The binder covered a patch of helices and adjoining loops on a STAS domain-containing protein from Leptospiraceae. The helices offered hydrophobic side chains mixed with small polar ones and lysines, while the loops were mostly polar.

Target sequence: MEIKDLDYNIQYDEATKTVKFTGSIRLQNLPAYEPIKLFLRDVAKLCQGALLTMDFRELQFVNSSGITTLSMFIIDSRKSATYQIKIKGSLNVSWQSKSLSNFKKLWDQVVLEIS

Starting nanobody (VHH): EVQLLESGGGLVQPGGSLRLSCAASGFDFLLFPLSWVRQAPGKGPEWVSGIGNFDGDTYYADSVQGRFTISRDNSKNTLYLQMNSLRAEDTAVYYCARVDDYWYDGSGWSATIDSRGQGTLVTVSS

The predicted pose of the binder on its target:
């Protein structure tokens, strides 16, 4: 499963149950994020009873609506509680130092792996 | 349904203070950046101040920097604007707004608004 765009890529690898984000995501508004929201919902269906890894280490930028979209996914995942989430992040990427901490505040069972 | 209800406007003398409130409902308040926007009589909308999601950073237009303070109480789903040292040019209808994104136009910050309330009138006059 993949979303491919000129400026970013989102790819799910079933073998590792990992969704990897790369590039820069700066969509116009929250409704423009609906395809990404639906993609993550479909990934979650494939990860029932397992550990979903969300790899942000190569996502250099995401705007406010993107952070909101990712945050909503974390909340929805907590409410369903049918899989666990591990987040891979980087201290060298400016948006991640605060936003990944906020994701763990939304669901304290999220495992953060920051390098 | 997104609802934003402003209150706290009124008539105040120059140099005075007012505190505006915005009660929010119908969405996950914590997850959204928020702004105050104002519209003076006969003028277009002017972005005043913004605050990021969660316990986010605050942003101000140059015209209000140092005089106005934006804050949010996420436990009460309420946005505030403390306005001090008010001037006649601050006279406007003030709107609470839910924000899609912030952007910088080379001289100042602004926001893309997805929803706003009905507004509360602030009049600064002797």
């Amino acid at each position: 499963m993949e979303i491919k765009d000129l400026d970013y890529n989102i790819q799910y690898d079933e073998a590792t149950k990992t969704v990897k984000f790369t590039g820069s995501i700066r969509l116009q508004n929250l409704p423009a994020y609906e395809p990404i929201k639906l993609f993550l919902r479909d990934v979650a269906k494939l990860c029932q009873g397992a550990l979903l890894t969300m790899d942000f280490r190569e996502l250099q930028f995401v705007n406010s609506s993107g952070i909101t979209t990712l945050s909503m996914f974390i909340i929805d995942s907590r409410k369903s509680a049918t899989y666990q989430i591990k987040i891979k992040g980087s201290l060298n990427v400016s948006w991640q130092s605060k936003s990944l901490s906020n994701f763990k505040k939304l669901w304290d069972q999220v495992v953060l792996e920051i390098s | 349904e997104v609802q934003l209800l402003e209150s706290g406007g009124g008539l105040v003398q120059p140099g005075g203070s007012l505190r505006l409130s915005c009660a929010a409902s119908g969405f996950d308040f914590l997850l959204f950046p928020l702004s105050w926007v104002r519209q003076a009589p006969g003028k277009g909308p002017e972005w005043v101040s913004g605050i990021g999601n969660f316990d986010g950073d605050t942003y101000y237009a140059d015209s209000v920097q140092g005089r106005f303070t934006i804050s949010r109480d996420n436990s009460k789903n309420t946005l505030y604007l403390q306005m001090n040292s008010l001037r006649a040019e601050d006279t406007a209808v003030y709107y609470c707004a839910r924000v899609d994104d912030y952007w910088y136009d080379g001289s100042g910050w602004s926001a893309t608004i997805d929803s706003r309330g009905q507004g509360t009138l602030v009049t600064v006059s002797s």

All structures and binding effects described here were predicted by computation, and none was measured. Numbering runs sequentially along each chain and follows no antibody scheme.

At the start, the binder's CDR1 lay against the hydrophobic helical surface, CDR2 reached target K98, N102 and L106, and CDR3 met the stretches around target N29 and S64. Each mutant was made from the baseline, meaning the best design so far, and all mutations were in the binder.

## Mutant 1: L31H/D100G

Binder L31 rested against target S71, M72, I75 and L106, with a backbone hydrogen bond to T68. Binder D100 touched target N29 and hydrogen-bonded to L30 and S65. The mutant scored below the baseline and could not be placed reliably. A polar histidine may have suited the hydrophobic patch poorly, but either mutation could have been responsible.

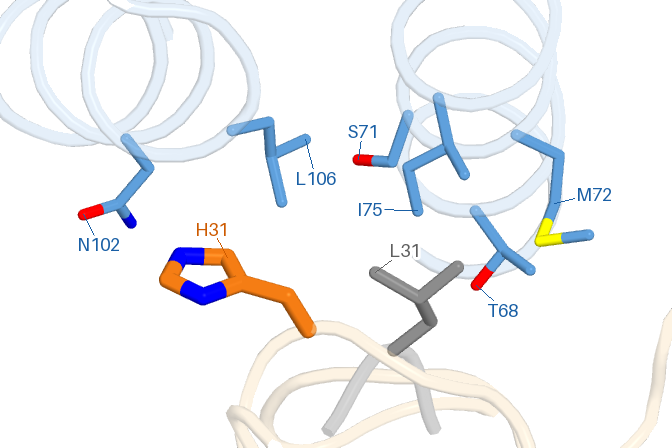
L31H, with the old side chain in gray, the new one in orange and target residues, including T68, M72, I75 and L106, in blue. These views use one predicted model apiece and draw its polar contacts as dashes; the text follows the consensus of the predictions, so the two can differ.

## Mutant 2: G56W/D100I

Binder G56 only grazed target K98, whereas D100 bonded to the backbone of target L30 and to S65. This pair also scored below the baseline. No dependable binding geometry emerged. Isoleucine cannot make a side-chain hydrogen bond, a plausible cost that could not be separated from the added bulk at 56.

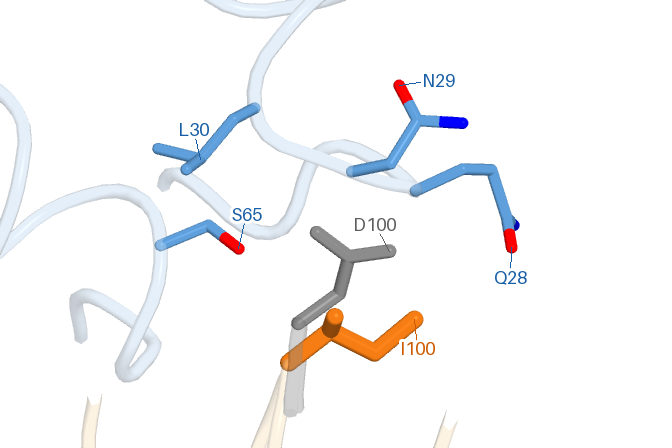
D100I beside target Q28, N29, L30 and S65.

## Mutant 3: G56R/D100I/D101L

Along with G56 near target K98 and D100 near target N29, this mutant replaced D101, which hydrogen-bonded to target N63 and S64. It scored below the baseline, and its position on the target was uncertain. Two hydrophobic side chains probably matched the polar surface badly, and arginine may have been repelled by target K98.

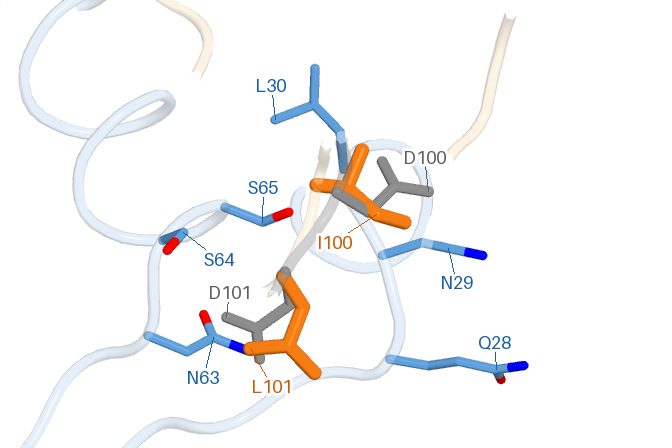
D101L and D100I laid onto the earlier design's pose, near target N29, L30, N63, S64 and S65.

## Mutant 4: D57T

Binder D57 formed a salt bridge with target K98. With threonine there, the design scored below the baseline. The complex was no longer modelled with confidence, suggesting that the charge pair helped hold the starting interface together.

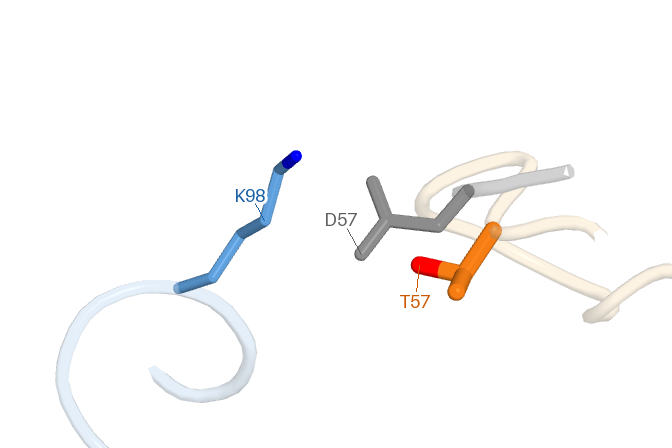
D57T next to target K98.

## Mutant 5: F32Y

The ring of binder F32 sat against target L30, T68 and M72. Tyrosine scored below the baseline and gave no reliable pose. Its only addition was a hydroxyl, which may have been costly to bury among largely nonpolar neighbours.

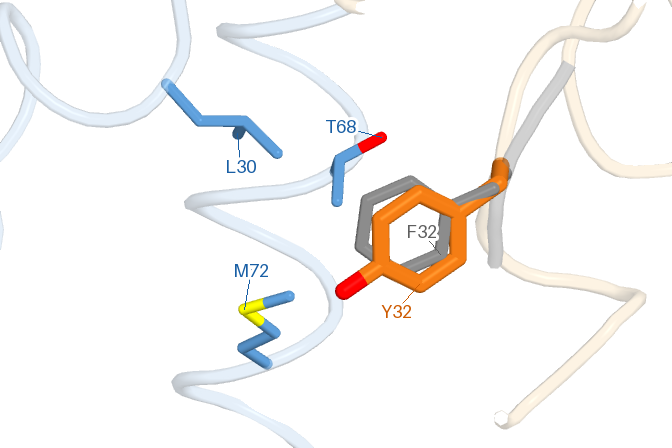
F32Y among target L30, T68 and M72.

## Mutant 6: D100E

Binder D100 lay against target N29, its side chain accepting a hydrogen bond from the backbone of target L30. The mutant scored below the baseline, with no trustworthy contacts to inspect. Glutamate kept the charge, so its extra length was the likely problem.

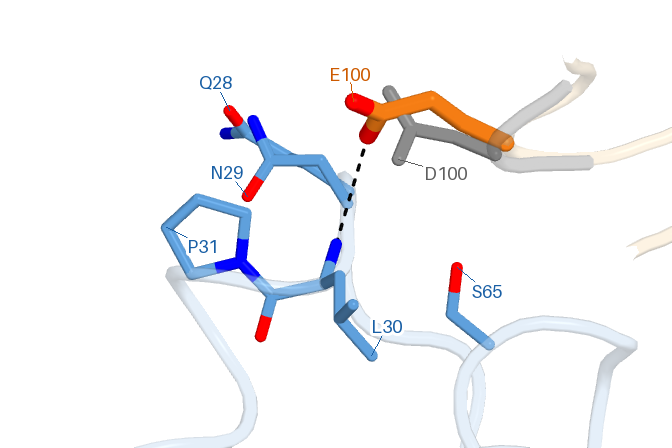
D100E with target Q28, N29, L30, P31 and S65.

## Mutant 7: F32L

Leucine replaced the binder ring that contacted target L30, T68 and M72. The result scored below the baseline, which was still the starting design. Its placement was uncertain, but hydrophobicity alone seemed insufficient here, perhaps because leucine lacks the broad, flat face of phenylalanine.

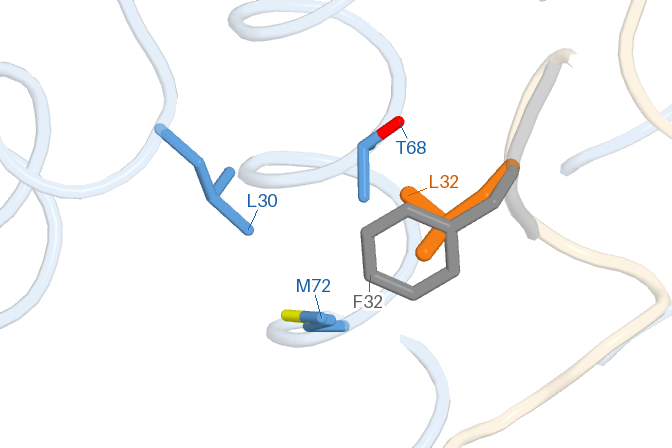
F32L laid onto the earlier design's pose, with target L30, T68 and M72.

## Mutant 8: L30R/F54L

Binder L30 made only glancing contact with target L106, and F54 leaned on target N102 and L106. The pair scored above the baseline and was carried forward.

L54 kept both neighbours, while binder R30 came close to target R78, normally an unfavorable pairing of like charges. Elsewhere, binder N53 gained a hydrogen bond to target S71, and binder D55 and D101 gained salt bridges to target K105 and R26, respectively. Binder D57 lost its bridge to target K98, and D101 lost hydrogen bonds to target N63 and the S64 backbone. The benefit may have come from this rearrangement, though neither mutation could be credited alone.

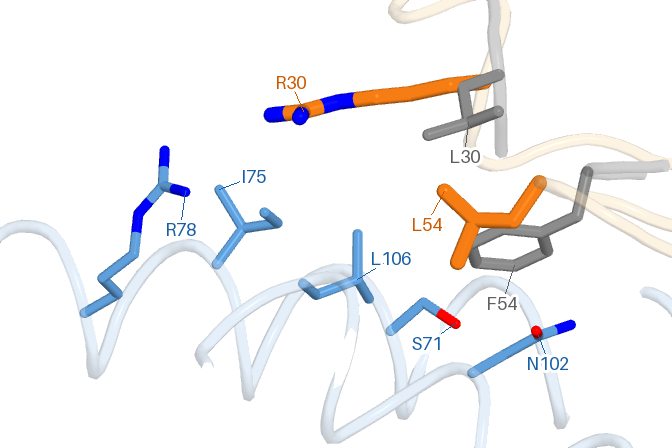
F54L and L30R with target S71, I75, R78, N102 and L106.

## Mutant 9: L31Q

Binder L31 now contacted target I75 and L106 and retained its backbone bond to T68. Glutamine scored far below the baseline. No convincing complex was predicted, consistent with a need for a nonpolar side chain against this helical patch.

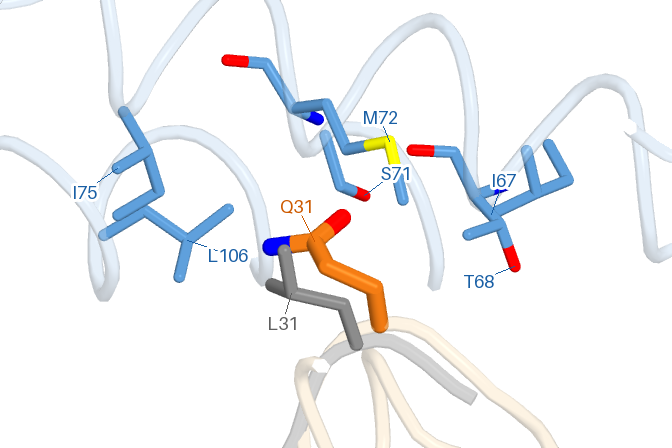
L31Q laid onto the earlier design's pose, near target T68, M72, I75 and L106.

## Mutant 10: D100H/Y102L/W103E

Binder D100 touched target N29 and bonded through its backbone to S65. Binder Y102 and W103 merely brushed target S64 and R26, respectively. Together the mutations scored below the baseline.

H100 preserved the old contacts, L102 stayed marginal and E103 formed a salt bridge with target R26, but binder N53 lost its bond to target S71. That loss may have contributed, and the new charge pair was evidently not enough to carry the set.

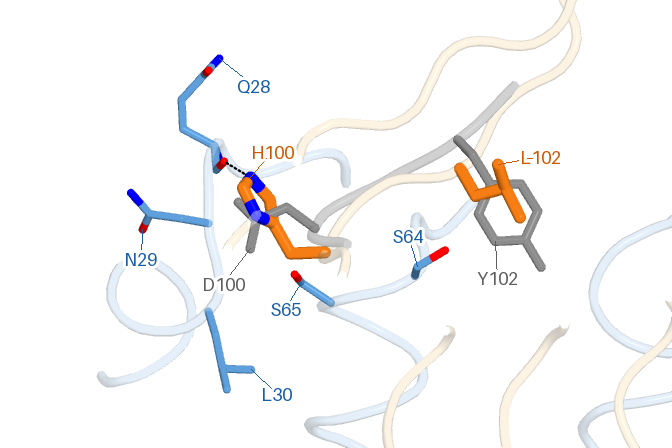
D100H and Y102L near target Q28, N29, L30, S64 and S65.

## Mutant 11: W103Y

Binder W103 had only slight contact with target R26. Tyrosine scored above the baseline and was kept. Y103 was just as peripheral, although binder R30 now settled against target L106. The local contacts did not explain the gain.

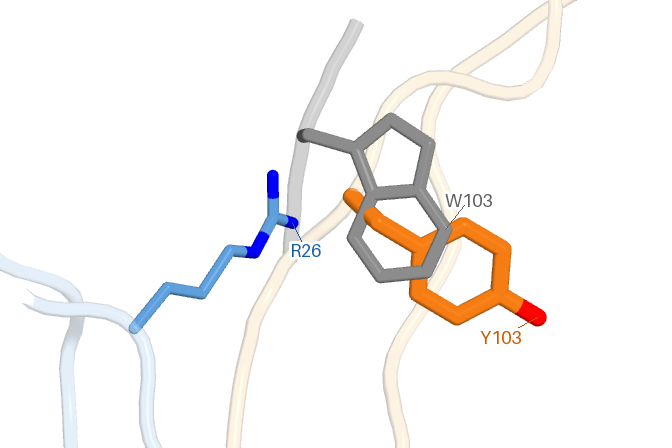
W103Y beside target R26.

## Mutant 12: N53W

Binder N53 hydrogen-bonded to target S71. Scoring above the baseline, the tryptophan mutant took its place.

W53 nestled among target I67, S71, S99, N102, F103 and L106, and its backbone bonded to N102. Binder R30 lost its packing against target L106. The large indole probably filled a partly hydrophobic space between helices that asparagine had left open.

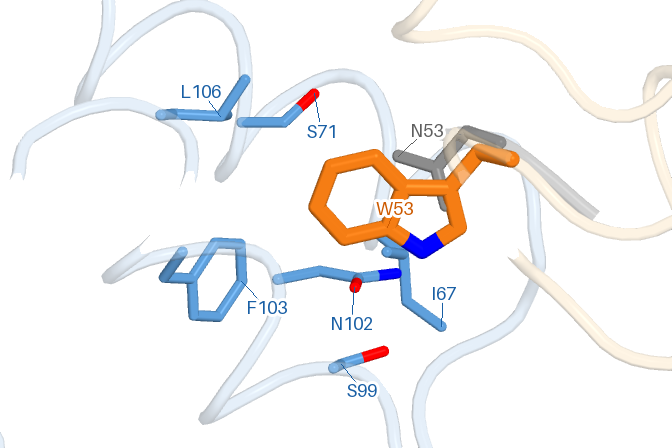
N53W among target I67, S71, S99, N102, F103 and L106.

## Mutant 13: D100N/D101M/Y102D

Binder D100 contacted target N29 and S65, D101 paired with target R26 and touched N63, and Y102 skimmed target R26 and S64. The triple mutant scored above the baseline, and all three mutations were retained.

N100 hydrogen-bonded to target S64 and S65 and the Q28 backbone, while M101 used its own backbone to bond to target S64. D102 took over the salt bridge to target R26 and lay against F61. Binder P33 also came to rest on target S64. A better-fitting polar network seemed the likely cause, but the individual contributions were unresolved.

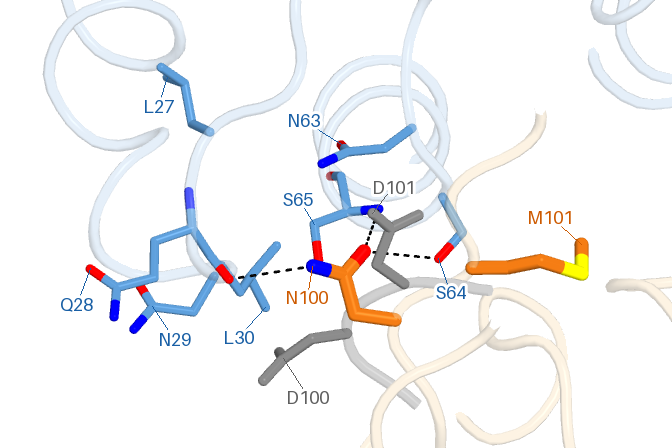
D100N and D101M with target L27, Q28, N29, N63, S64 and S65.

## Mutant 14: F32N

Binder F32 still occupied the surface formed by target L30, T68 and M72. The asparagine mutant scored far below the baseline. N32 scarcely reached target L30 and T68 and lost M72 altogether. Taken with the tyrosine and leucine results, this suggested that the site needed both the shape and the nonpolar character of phenylalanine.

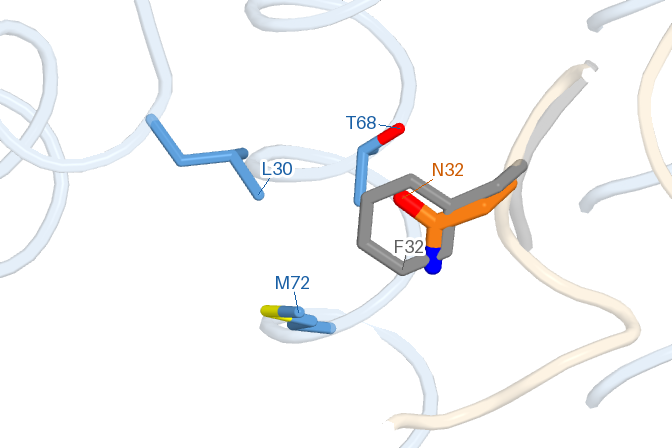
F32N with target L30, T68 and M72.

## Mutant 15: P33A

Binder P33 pressed against target S64. Alanine scored above the baseline, and this mutant became the new one.

A33 itself hardly touched target S64, but the backbone of binder V99 gained a hydrogen bond to that serine. Binder N100 also packed against target S65, and D55 bonded to target N102. Removing the rigid proline ring may have let the neighbouring loops seat more closely.

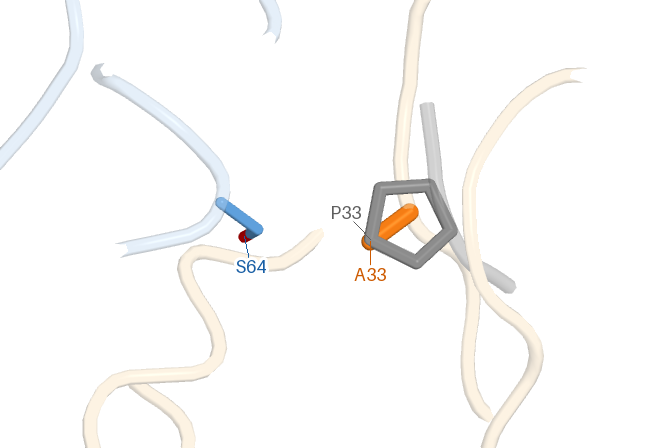
P33A beside target S64.

## Mutant 16: D102S

Binder D102 made a salt bridge with target R26 and both touched and hydrogen-bonded to N63. Serine scored about level with the baseline, so D102 stayed. S102 had only faint contact with target F61 and N63. The lost interactions apparently added little net benefit, perhaps because water competes well for such polar groups.

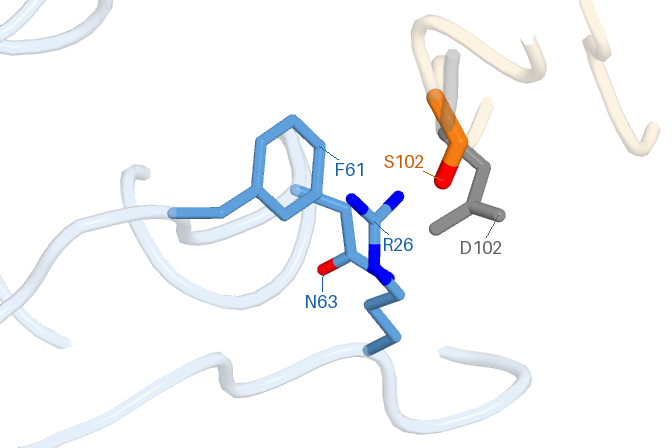
D102S near target R26, F61 and N63.

## Mutant 17: A33N/L54K/D55Q

Binder A33 grazed target S64, and L54 lay against target N102, K105 and L106. Binder D55 formed a salt bridge with target K105, a hydrogen bond to N102 and a backbone bond to K98. The combination scored far below the baseline and had no reliable placement. Adding a positive charge and removing a negative one near the target's lysines was a plausible cause, though lost leucine packing or crowding at 33 could also have mattered.

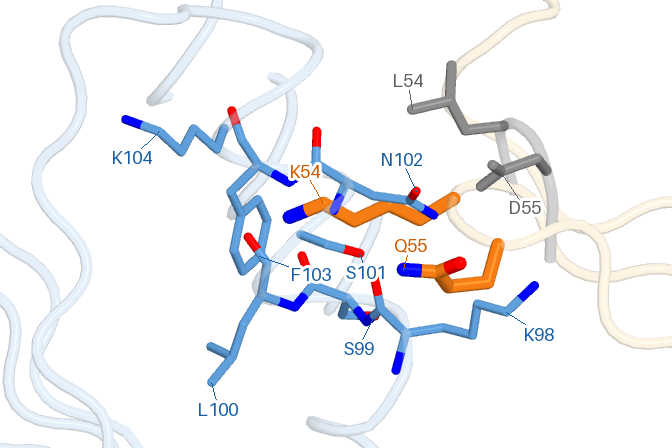
L54K and D55Q laid onto the earlier design's pose, with target residues K98 through K104.

## Mutant 18: D55G/T112A

Binder D55 engaged target K98, N102 and K105, while T112 in CDR3 had no consistent target contact. This mutant scored far below the baseline, and its binding geometry was uncertain. Losing the carboxylate and loosening CDR2 seemed the likelier explanation, but an indirect effect of T112A was not excluded.

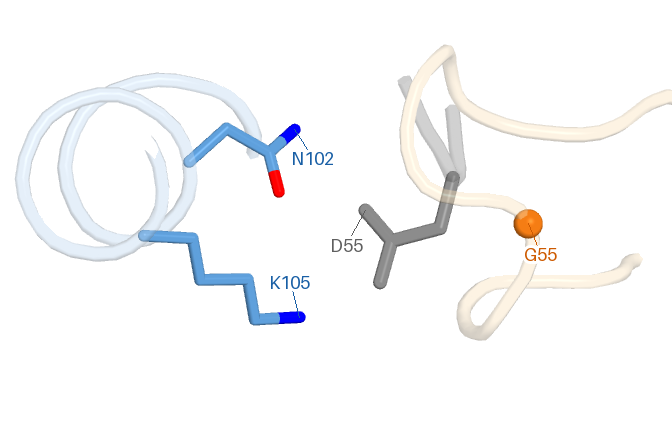
D55G with target N102 and K105.

## Final design and interface preferences

The best design was mutant 15, carrying L30R/P33A/N53W/F54L/D100N/D101M/Y102D/W103Y. It scored far above the starting design, and its interface was predicted with confidence.

Final sequence: EVQLLESGGGLVQPGGSLRLSCAASGFDFRLFALSWVRQAPGKGPEWVSGIGWLDGDTYYADSVQGRFTISRDNSKNTLYLQMNSLRAEDTAVYYCARVNMDYYDGSGWSATIDSRGQGTLVTVSS

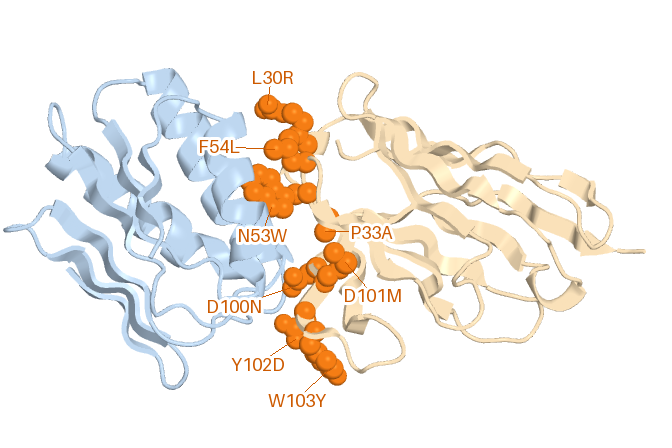
The whole final complex, with the target in pale blue, the binder in pale orange and side chains that differ from the start as orange spheres.

The predictions favored a hydrophobic centre against the target's helices: leucine at binder position 31 against target M72, I75 and L106, phenylalanine at 32 against target L30, T68 and M72, and tryptophan at 53 reaching target I67 and F103. Single mutations supported each of these choices. Beside them, binder L54 added packing, and the acidic D55 and D57 paired with target K105 and K98, the latter bridge being present again in the final model. Positions 54 and 55 were only changed alongside others, so their roles were less certain.

Around target Q28, S64 and S65, the models favored hydrogen bonds from a compact asparagine at binder position 100 and from the backbone of binder V99 and M101. Alanine was preferred to proline at 33, and tyrosine to tryptophan at 103, although neither touched the target much. The salt bridge from binder D102 to target R26 appeared dispensable.

For predicted binding, the changes to avoid were polar residues at binder position 31, any of the tested replacements for F32, and loss of the acidic residues facing the target's lysines. Glutamate at 100 was also disfavored, as were the combinations that put glycine, isoleucine or histidine there.